Nanobody mutations against a DUF4440 domain-containing protein

The target is a DUF4440 domain-containing protein from Actinomycetes: MDDPAEFLRRYERATNSHDIARLAPLIAADASYWFTDGSHHGRDDVLAAIARTFRTITDETYSLSEVAWLYRDADHVACRYRFRWSGTVDGRSASGAGRGTAVLIRSADGWQVQHEHLSH

The starting nanobody binder, numbered sequentially along the chain: EVQLVESGGGLVQAGGSLRLSCAASGFTFSDSDFYWYRQAPGKQRVVVASITSGGSTNYSNSVKGRFTISRDNAKNTVYLQMNSLKPEDTAVYYCAREFKVGAYEALHWGQGTQVTVSS

Computed backbone of the complex, before any changes:
């Protein structure tokens, strides 16, 4: 059984692996994600959007910080965080930062992301 | 190919003025937000001014009232008018353009232009 803070560290590590197979079990089947490129519904569409980001930013390094727990009980979490990334886009160094809001839900197999919203 | 080319830096005495220019190409200028950042020796790069595609501006407290960011969509150029310069304004100044990258937003950076303010 992992706590939500350890889950977020696992999610961060899975993102940094650049391997959607490692992210897939961490995303709920009916998840919704709101990214800069649009809204994505369902695990497959979310993974496709994340895969596009991996192709667009080569050698991406991604980090979460300043996690705030807005709500949590045994099966549900709402949290906020800051994120930062760096990598290569079109052959040039690039970086960015923003804020995330996530809703996590606990299943028999552990925590999964039900919703994530990334913005400035 | 995206390009941001800064110019107008140099050596100036405290109290003086400089105008920096950022010539932009390789993307739709009128739809983009722009930033001026600066990096003093040994310090992290920090934002000093921003301008949205709609013309709204914002300034860091350290430059508010002394610096003015502007844009000329016909010339694809962003400006930073720097007045009442102080030695602490000494830095490399970078133009940056915000763009969308997959799930995120990112900045394209120029190469920078040195500003040195002597006491």
């Amino acid at each position: 059984m992992d706590d939500p803070a350890e889950f977020l560290r696992r999610y961060e590590r899975a993102t940094n692996s650049h391997d959607i197979a490692r992210l897939a079990p961490l995303i709920a089947a009916d998840a919704s994600y709101w990214f800069t490129d649009g809204s994505h519904h369902g695990r497959d569409d979310v993974l496709a959007a994340i895969a596009r980001t991996f192709r667009t930013i080569t050698d991406e390094t991604y980090s979460l910080s300043e996690v705030a727990w807005l709500y949590r009980d045994a099966d549900h979490v709402a949290c906020r965080y800051r994120f930062r990334w760096s990598g290569t886009v079109d052959g040039r160094s690039a970086s960015g930062a923003g804020r995330g809001t996530a809703v996590l839900i606990r299943s028999a197999d552990g925590w999964q992301v039900q919703h994530e919203h990334l913005s400035h | 190919e995206v390009q941001l080319v800064e110019s107008g830096g140099g050596l100036v005495q405290a109290g003086g003025s400089l105008r920096l220019s950022c010539a932009a190409s390789g993307f739709t200028f009128s739809d983009s937000d722009f930033y001026w950042y600066r990096q003093a020796p040994g310090k992290q790069r920090v934002v000093v001014a921003s301008i949205t595609s709609g013309g709204s501006t914002n300034y860091s407290n350290s430059v508010k009232g002394r610096f003015t960011i502007s844009r000329d969509n016909a010339k694809n150029t962003v400006y930073l008018q720097m007045n009442s310069l102080k030695p602490e304004d000494t830095a490399v100044y970078y133009c940056a353009r915000e763009f969308k990258v997959g799930a995120y937003e990112a900045l394209h950076w120029g190469q920078g232009t040195q500003v040195t303010v002597s006491s």

All structures and binding outcomes here are computed rather than measured.

1. Problem: Binder Tyr104, in the CDR3 loop, hydrogen-bonds to target Glu60 and lies against Thr53, Ile57, Tyr62, Phe83, Trp85 and Leu118. Could valine in place of Tyr104 boost affinity? Solution: No, predicted binding stays level, and the starting design remains the current lead. Valine packs against only target Phe83 and Trp85, and its backbone bonds to Thr36. New contacts from binder Val2, Phe99 and Leu107 may offset the lost ring.

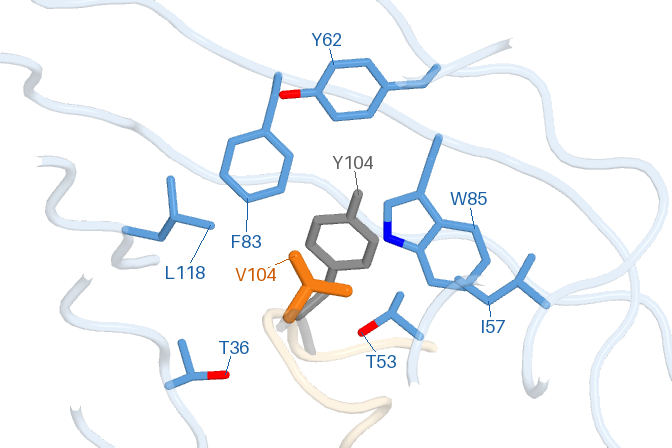
Valine (orange) in place of binder Tyr104 (gray), with target residues in blue, including Phe83 and Trp85. The close-ups each come from a single predicted structure, whose polar contacts are dashed; some don't hold up in repeat predictions, and the text doesn't count them.

2. Problem: Binder Ala103 touches target Phe35, and its backbone hydrogen-bonds to Thr36 and Thr53. Summarise the binding consequence of leucine in place of Ala103. Solution: Predicted binding is essentially unaltered. Leucine adds contact with target Ile50 and Thr53, but binder Tyr104 loses its packing against target Glu60, so gains and losses may cancel.

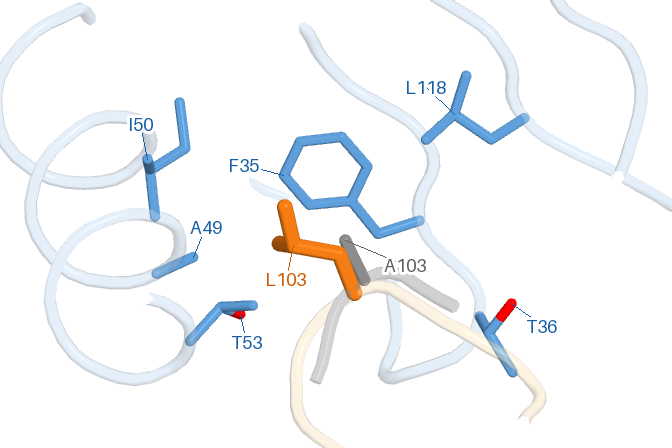
Leucine in place of Ala103, near target Phe35, Ile50 and Thr53.

3. Problem: State how proline in place of binder Ala103, beside target Phe35, Thr36 and Thr53, alters the interaction. Solution: The predicted interaction is enhanced, and this mutant becomes the current lead. Proline rests against target Phe35 and Thr53 and keeps the backbone bonds to Thr36. Its ring restricts the backbone, which may hold the loop in a shape that suits this surface.

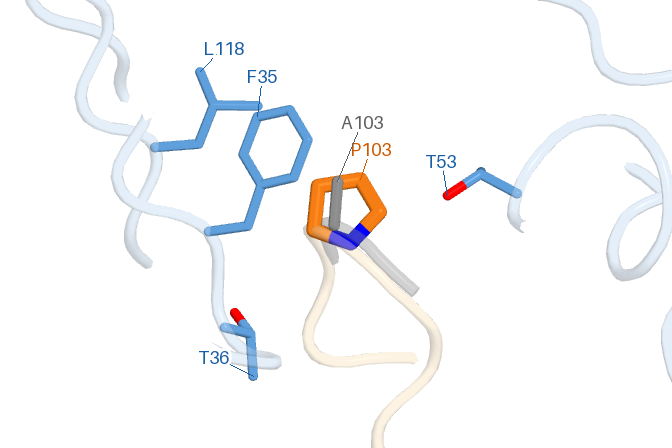
Proline in place of Ala103, near target Phe35, Thr36 and Thr53.

4. Problem: Binder Pro103 contacts target Phe35, Thr36 and Thr53. Could asparagine in place of Pro103 boost affinity? Solution: No, it is predicted to reduce binding. Asparagine keeps those contacts and adds a hydrogen bond to target Thr53, which apparently does not make up for losing proline's rigidity.

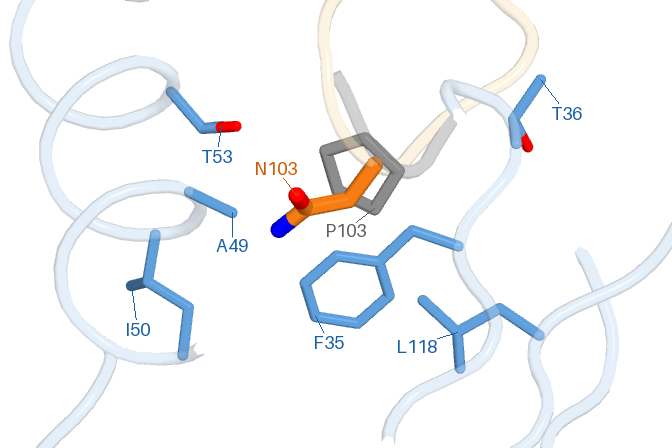
Asparagine in place of Pro103, near target Phe35, Thr36 and Thr53.

5. Problem: Binder Lys100 leans on target Thr36. Summarise the binding consequence of serine in place of Lys100. Solution: Computed binding is about the same, so lysine stays. Serine only grazes target Thr36, suggesting that this contact contributes little in the current lead.

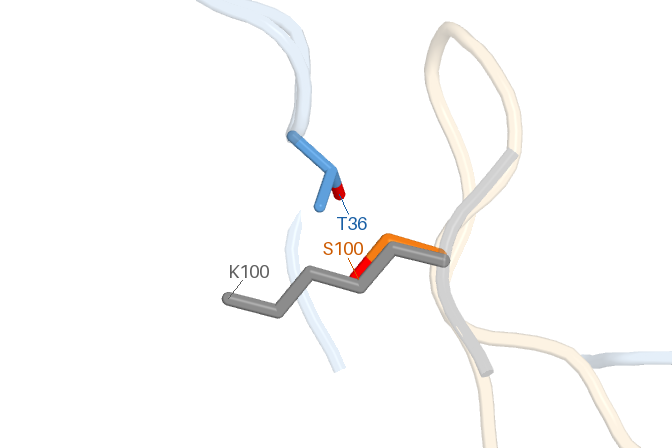
Serine in place of Lys100, near target Thr36.

6. Problem: Binder Glu105 touches and hydrogen-bonds to target His120. State how tyrosine in place of Glu105 alters the interaction. Solution: It leaves the modelled interaction about unaltered. Tyrosine lies against target Thr36 and His120, perhaps trading the hydrogen bond for packing of similar value.

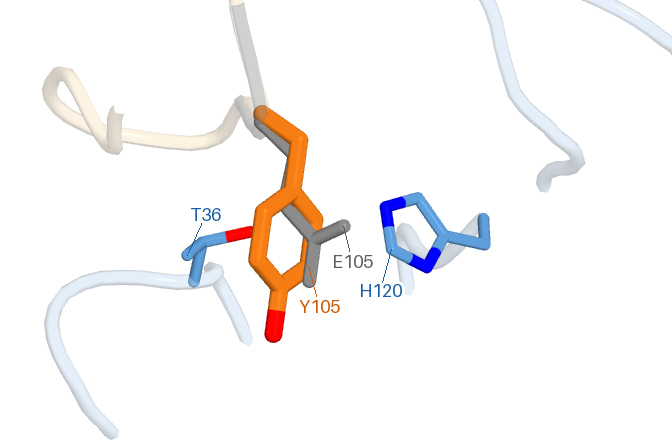
Tyrosine in place of Glu105, near target Thr36 and His120.

7. Problem: Binder Pro103 sits against target Phe35 and Thr53. Could arginine in place of Pro103 boost affinity? Solution: No, predicted binding falls sharply. The mutant cannot be placed reliably on the target, so its contacts are unknown. A long, charged side chain probably fits this partly nonpolar site poorly.

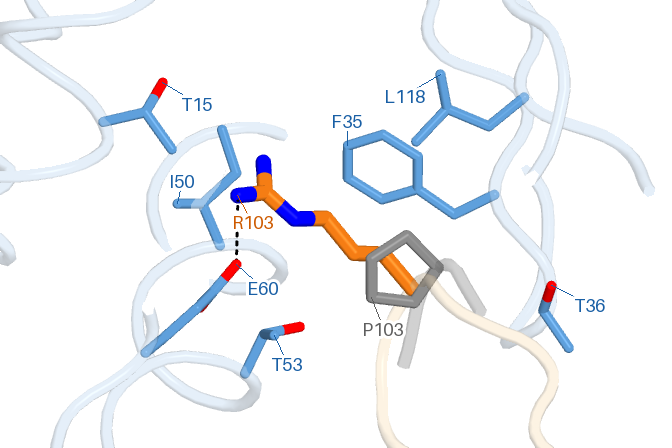
Arginine in place of Pro103, with target Phe35, Ile50 and Thr53.

8. Problem: Binder Leu107 pairs backbone to backbone with target Ser95. Summarise the binding consequence of aspartate in place of Leu107. Solution: Reduced binding is predicted. Aspartate makes no lasting contact, and the backbone bond from binder Trp109 to target Ser93 also disappears. Aspartate is a poor strand former and may loosen the pairing along this target strand.

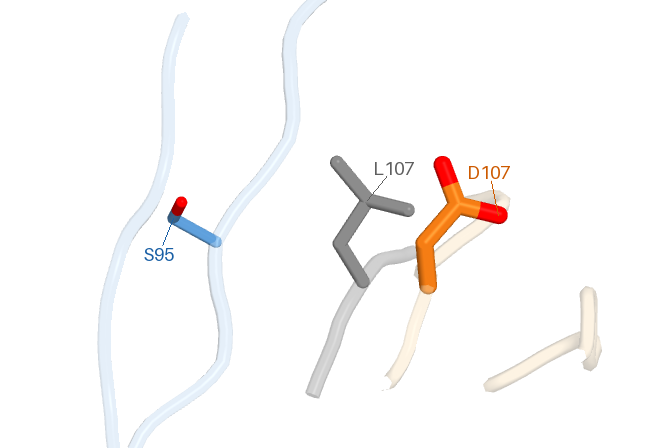
Aspartate in place of Leu107, near target Ser95.

9. Problem: Binder Glu98 has no consistent target contact in the current lead. State how glycine in place of Glu98 alters the interaction. Solution: The computed interaction is enhanced, and this mutant becomes the current lead. Glycine makes no consistent contact either, so contacts do not explain the gain. Removing a charge or freeing the base of the loop might help.

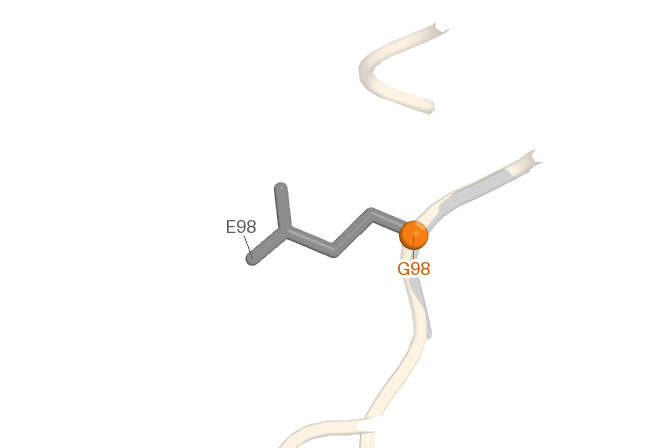
Glycine in place of Glu98, with no target residue close enough to draw.

10. Problem: Binder Gly102 shares a backbone hydrogen bond with target Asp37. Could serine in place of Gly102 boost affinity? Solution: No, binding is expected to weaken. Serine bonds to target Asp37 and Thr53, but the backbone pairing with Asp37 is lost. That pairing may depend on a conformation that glycine adopts more easily.

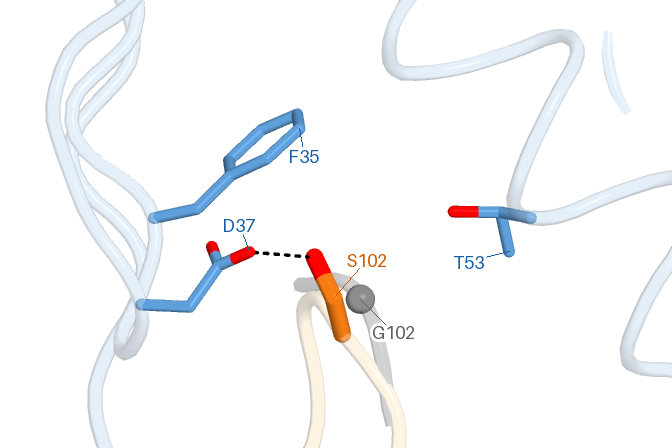
Serine in place of Gly102, near target Phe35, Asp37 and Thr53.

11. Problem: Binder Ala106 rests on target Trp85. Summarise the binding consequence of tyrosine in place of Ala106. Solution: Greatly reduced binding is predicted. Tyrosine meets target Ala94 instead, while binder Phe99, Val101 and Pro103 lose contact with target Ala94, Trp85 and Thr53, respectively. The bulky ring probably pushes the loop out of position.

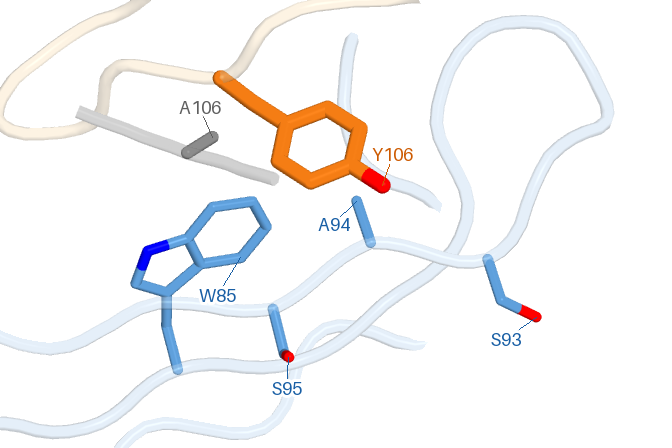
Tyrosine in place of Ala106, near target Trp85 and Ala94.

12. Problem: Binder Tyr104 nestles among target Ile57, Tyr62, Phe83 and Trp85 and bonds to Glu60. State how proline in place of Tyr104 alters the interaction. Solution: The predicted interaction is severely diminished, and no dependable bound arrangement emerges. Proline removes the aromatic ring and hydroxyl, and may also distort the backbone here.

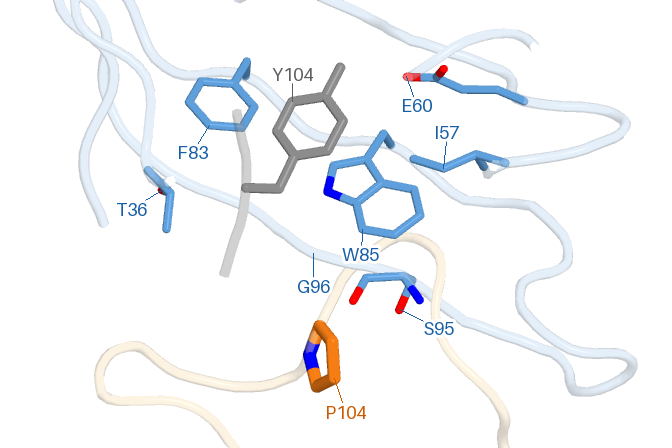
Proline in place of Tyr104, laid onto the current lead's pose, with target Glu60, Phe83 and Trp85.

13. Problem: Binder Lys100 touches target Thr36. Could alanine in place of Lys100 boost affinity? Solution: No, computed binding drops steeply. Alanine still touches target Thr36, but binder Val2, Phe99 and Val101 lose contacts with target Asp90, Ala94 and Trp85, respectively. Serine was tolerated in an earlier lead, so shortening alone is an unlikely cause. The loop may need a polar residue here, or may be more sensitive with Gly98 present.

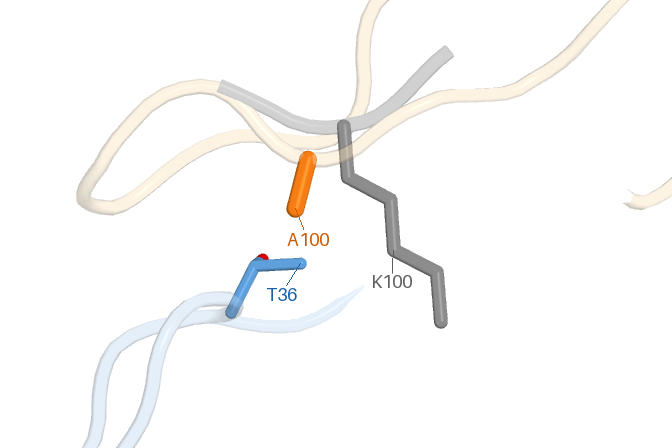
Alanine in place of Lys100, near target Thr36.

14. Problem: Binder His108 touches target Val89 and Arg92 and hydrogen-bonds to the Val89 backbone. Summarise the binding consequence of phenylalanine in place of His108. Solution: Modelled binding is much reduced. Phenylalanine contacts only target Arg92, and binder Leu107 and Trp109 lose their backbone bonds to target Ser95 and Ser93. Histidine's hydrogen bond, which a phenyl ring cannot make, may anchor this stretch.

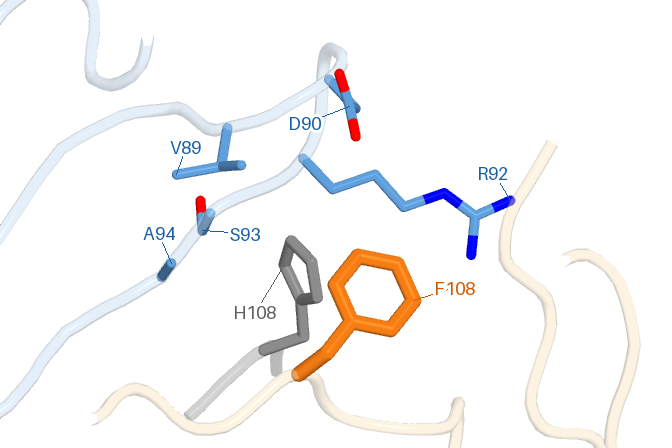
Phenylalanine in place of His108, near target Val89 and Arg92.

15. Problem: Binder Leu107 bonds through its backbone to target Ser95. State how isoleucine in place of Leu107 alters the interaction. Solution: The predicted interaction is diminished. The bond survives, but binder Trp109 no longer rests against target Ser93. Branching nearer the backbone may shift neighbouring residues, though the contacts offer little explanation.

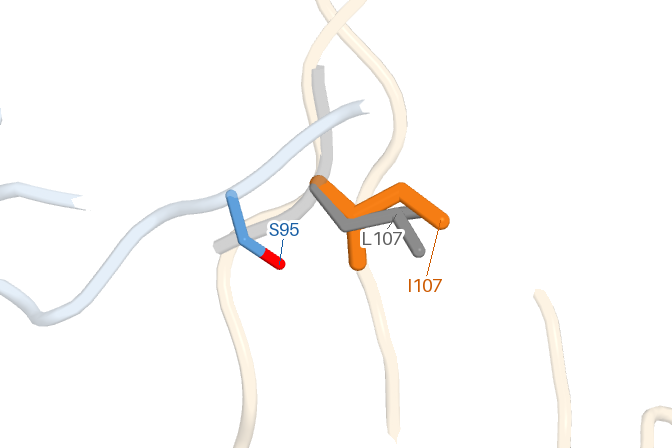
Isoleucine in place of Leu107, near target Ser95.

16. Problem: Binder Ala106 lies against target Trp85. Could glycine in place of Ala106 boost affinity? Solution: Yes, it is predicted to boost binding, and this mutant becomes the current lead. Glycine only brushes target Trp85, Ser95 and Gly96, while binder Tyr104 gains contact with target Leu118, and binder Val2 packs against target Asp90. Losing the methyl group may let the loop settle more snugly, consistent with tyrosine's poor showing here.

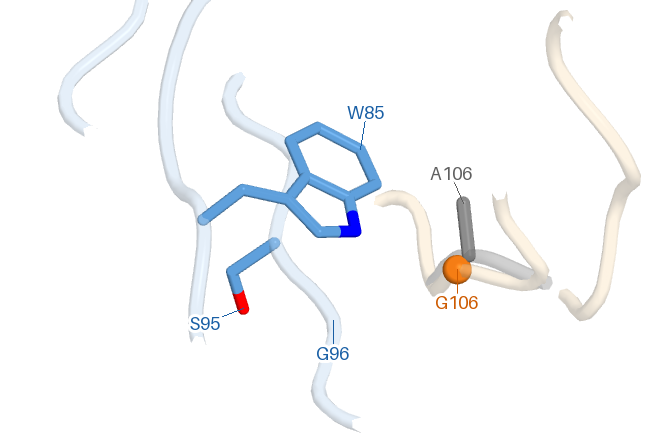
Glycine in place of Ala106, near target Trp85, Ser95 and Gly96.

17. Problem: Binder Tyr104 contacts target Ile57, Tyr62, Phe83, Trp85 and Leu118 and bonds to Glu60. Summarise the binding consequence of leucine in place of Tyr104. Solution: Predicted binding is greatly reduced. Leucine reaches only target Phe83 and Trp85, and binder Lys100, Val101 and Gly102 each lose a contact. Valine was tolerated in the starting design, so dependence on tyrosine may vary with the surrounding loop.

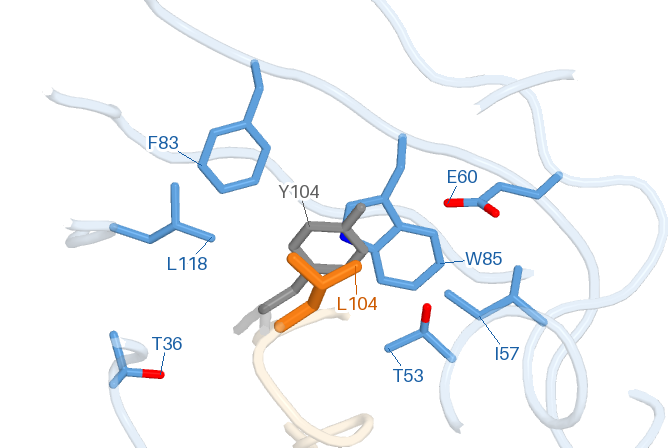
Leucine in place of Tyr104, near target Glu60, Phe83 and Trp85.

The best design overall carries three mutations: glycine in place of Glu98, proline in place of Ala103 and glycine in place of Ala106. It is predicted to bind far better than the start, with a confidently modelled interface.

Its sequence is: EVQLVESGGGLVQAGGSLRLSCAASGFTFSDSDFYWYRQAPGKQRVVVASITSGGSTNYSNSVKGRFTISRDNAKNTVYLQMNSLKPEDTAVYYCARGFKVGPYEGLHWGQGTQVTVSS

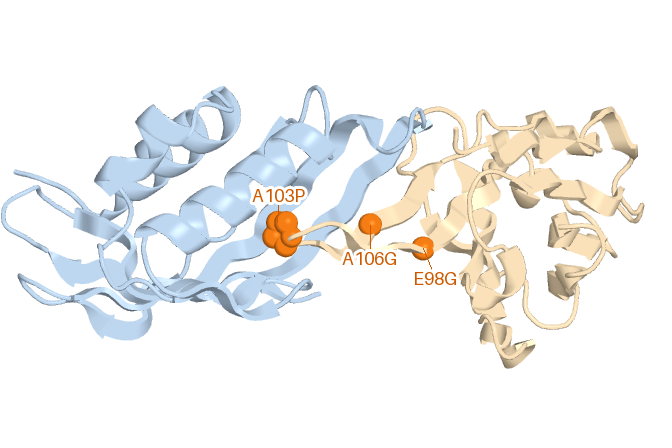
The final complex, with the target pale blue, the binder pale orange and the mutated side chains as orange spheres.

The predictions favor a binder whose CDR3 fills the target's nonpolar pocket and pairs with the backbone on either side. Binder Tyr104 supplies an aromatic ring for target Ile57, Tyr62, Phe83, Trp85 and Leu118, plus a hydrogen bond to Glu60. Binder Phe99, Val101 and Pro103 add nonpolar packing. On one side, binder Gly102 and Pro103 pair with target Asp37 and Thr36. On the other, binder Leu107 and Trp109 pair with target Ser95 and Ser93, supported by the hydrogen bond from binder His108 to target Val89. Framework residues Val2 and Gln3 of the binder also engage target Arg92.

Within the binder, the predictions favor glycine at 98, 102 and 106, proline at 103, tyrosine at 104, leucine at 107 and histidine at 108, with lysine retained at 100. Position 105 accepts either glutamate or tyrosine. They argue against alanine at 100, serine at 102, asparagine or arginine at 103, proline or leucine at 104, a bulky ring at 106, aspartate or isoleucine at 107, and phenylalanine at 108.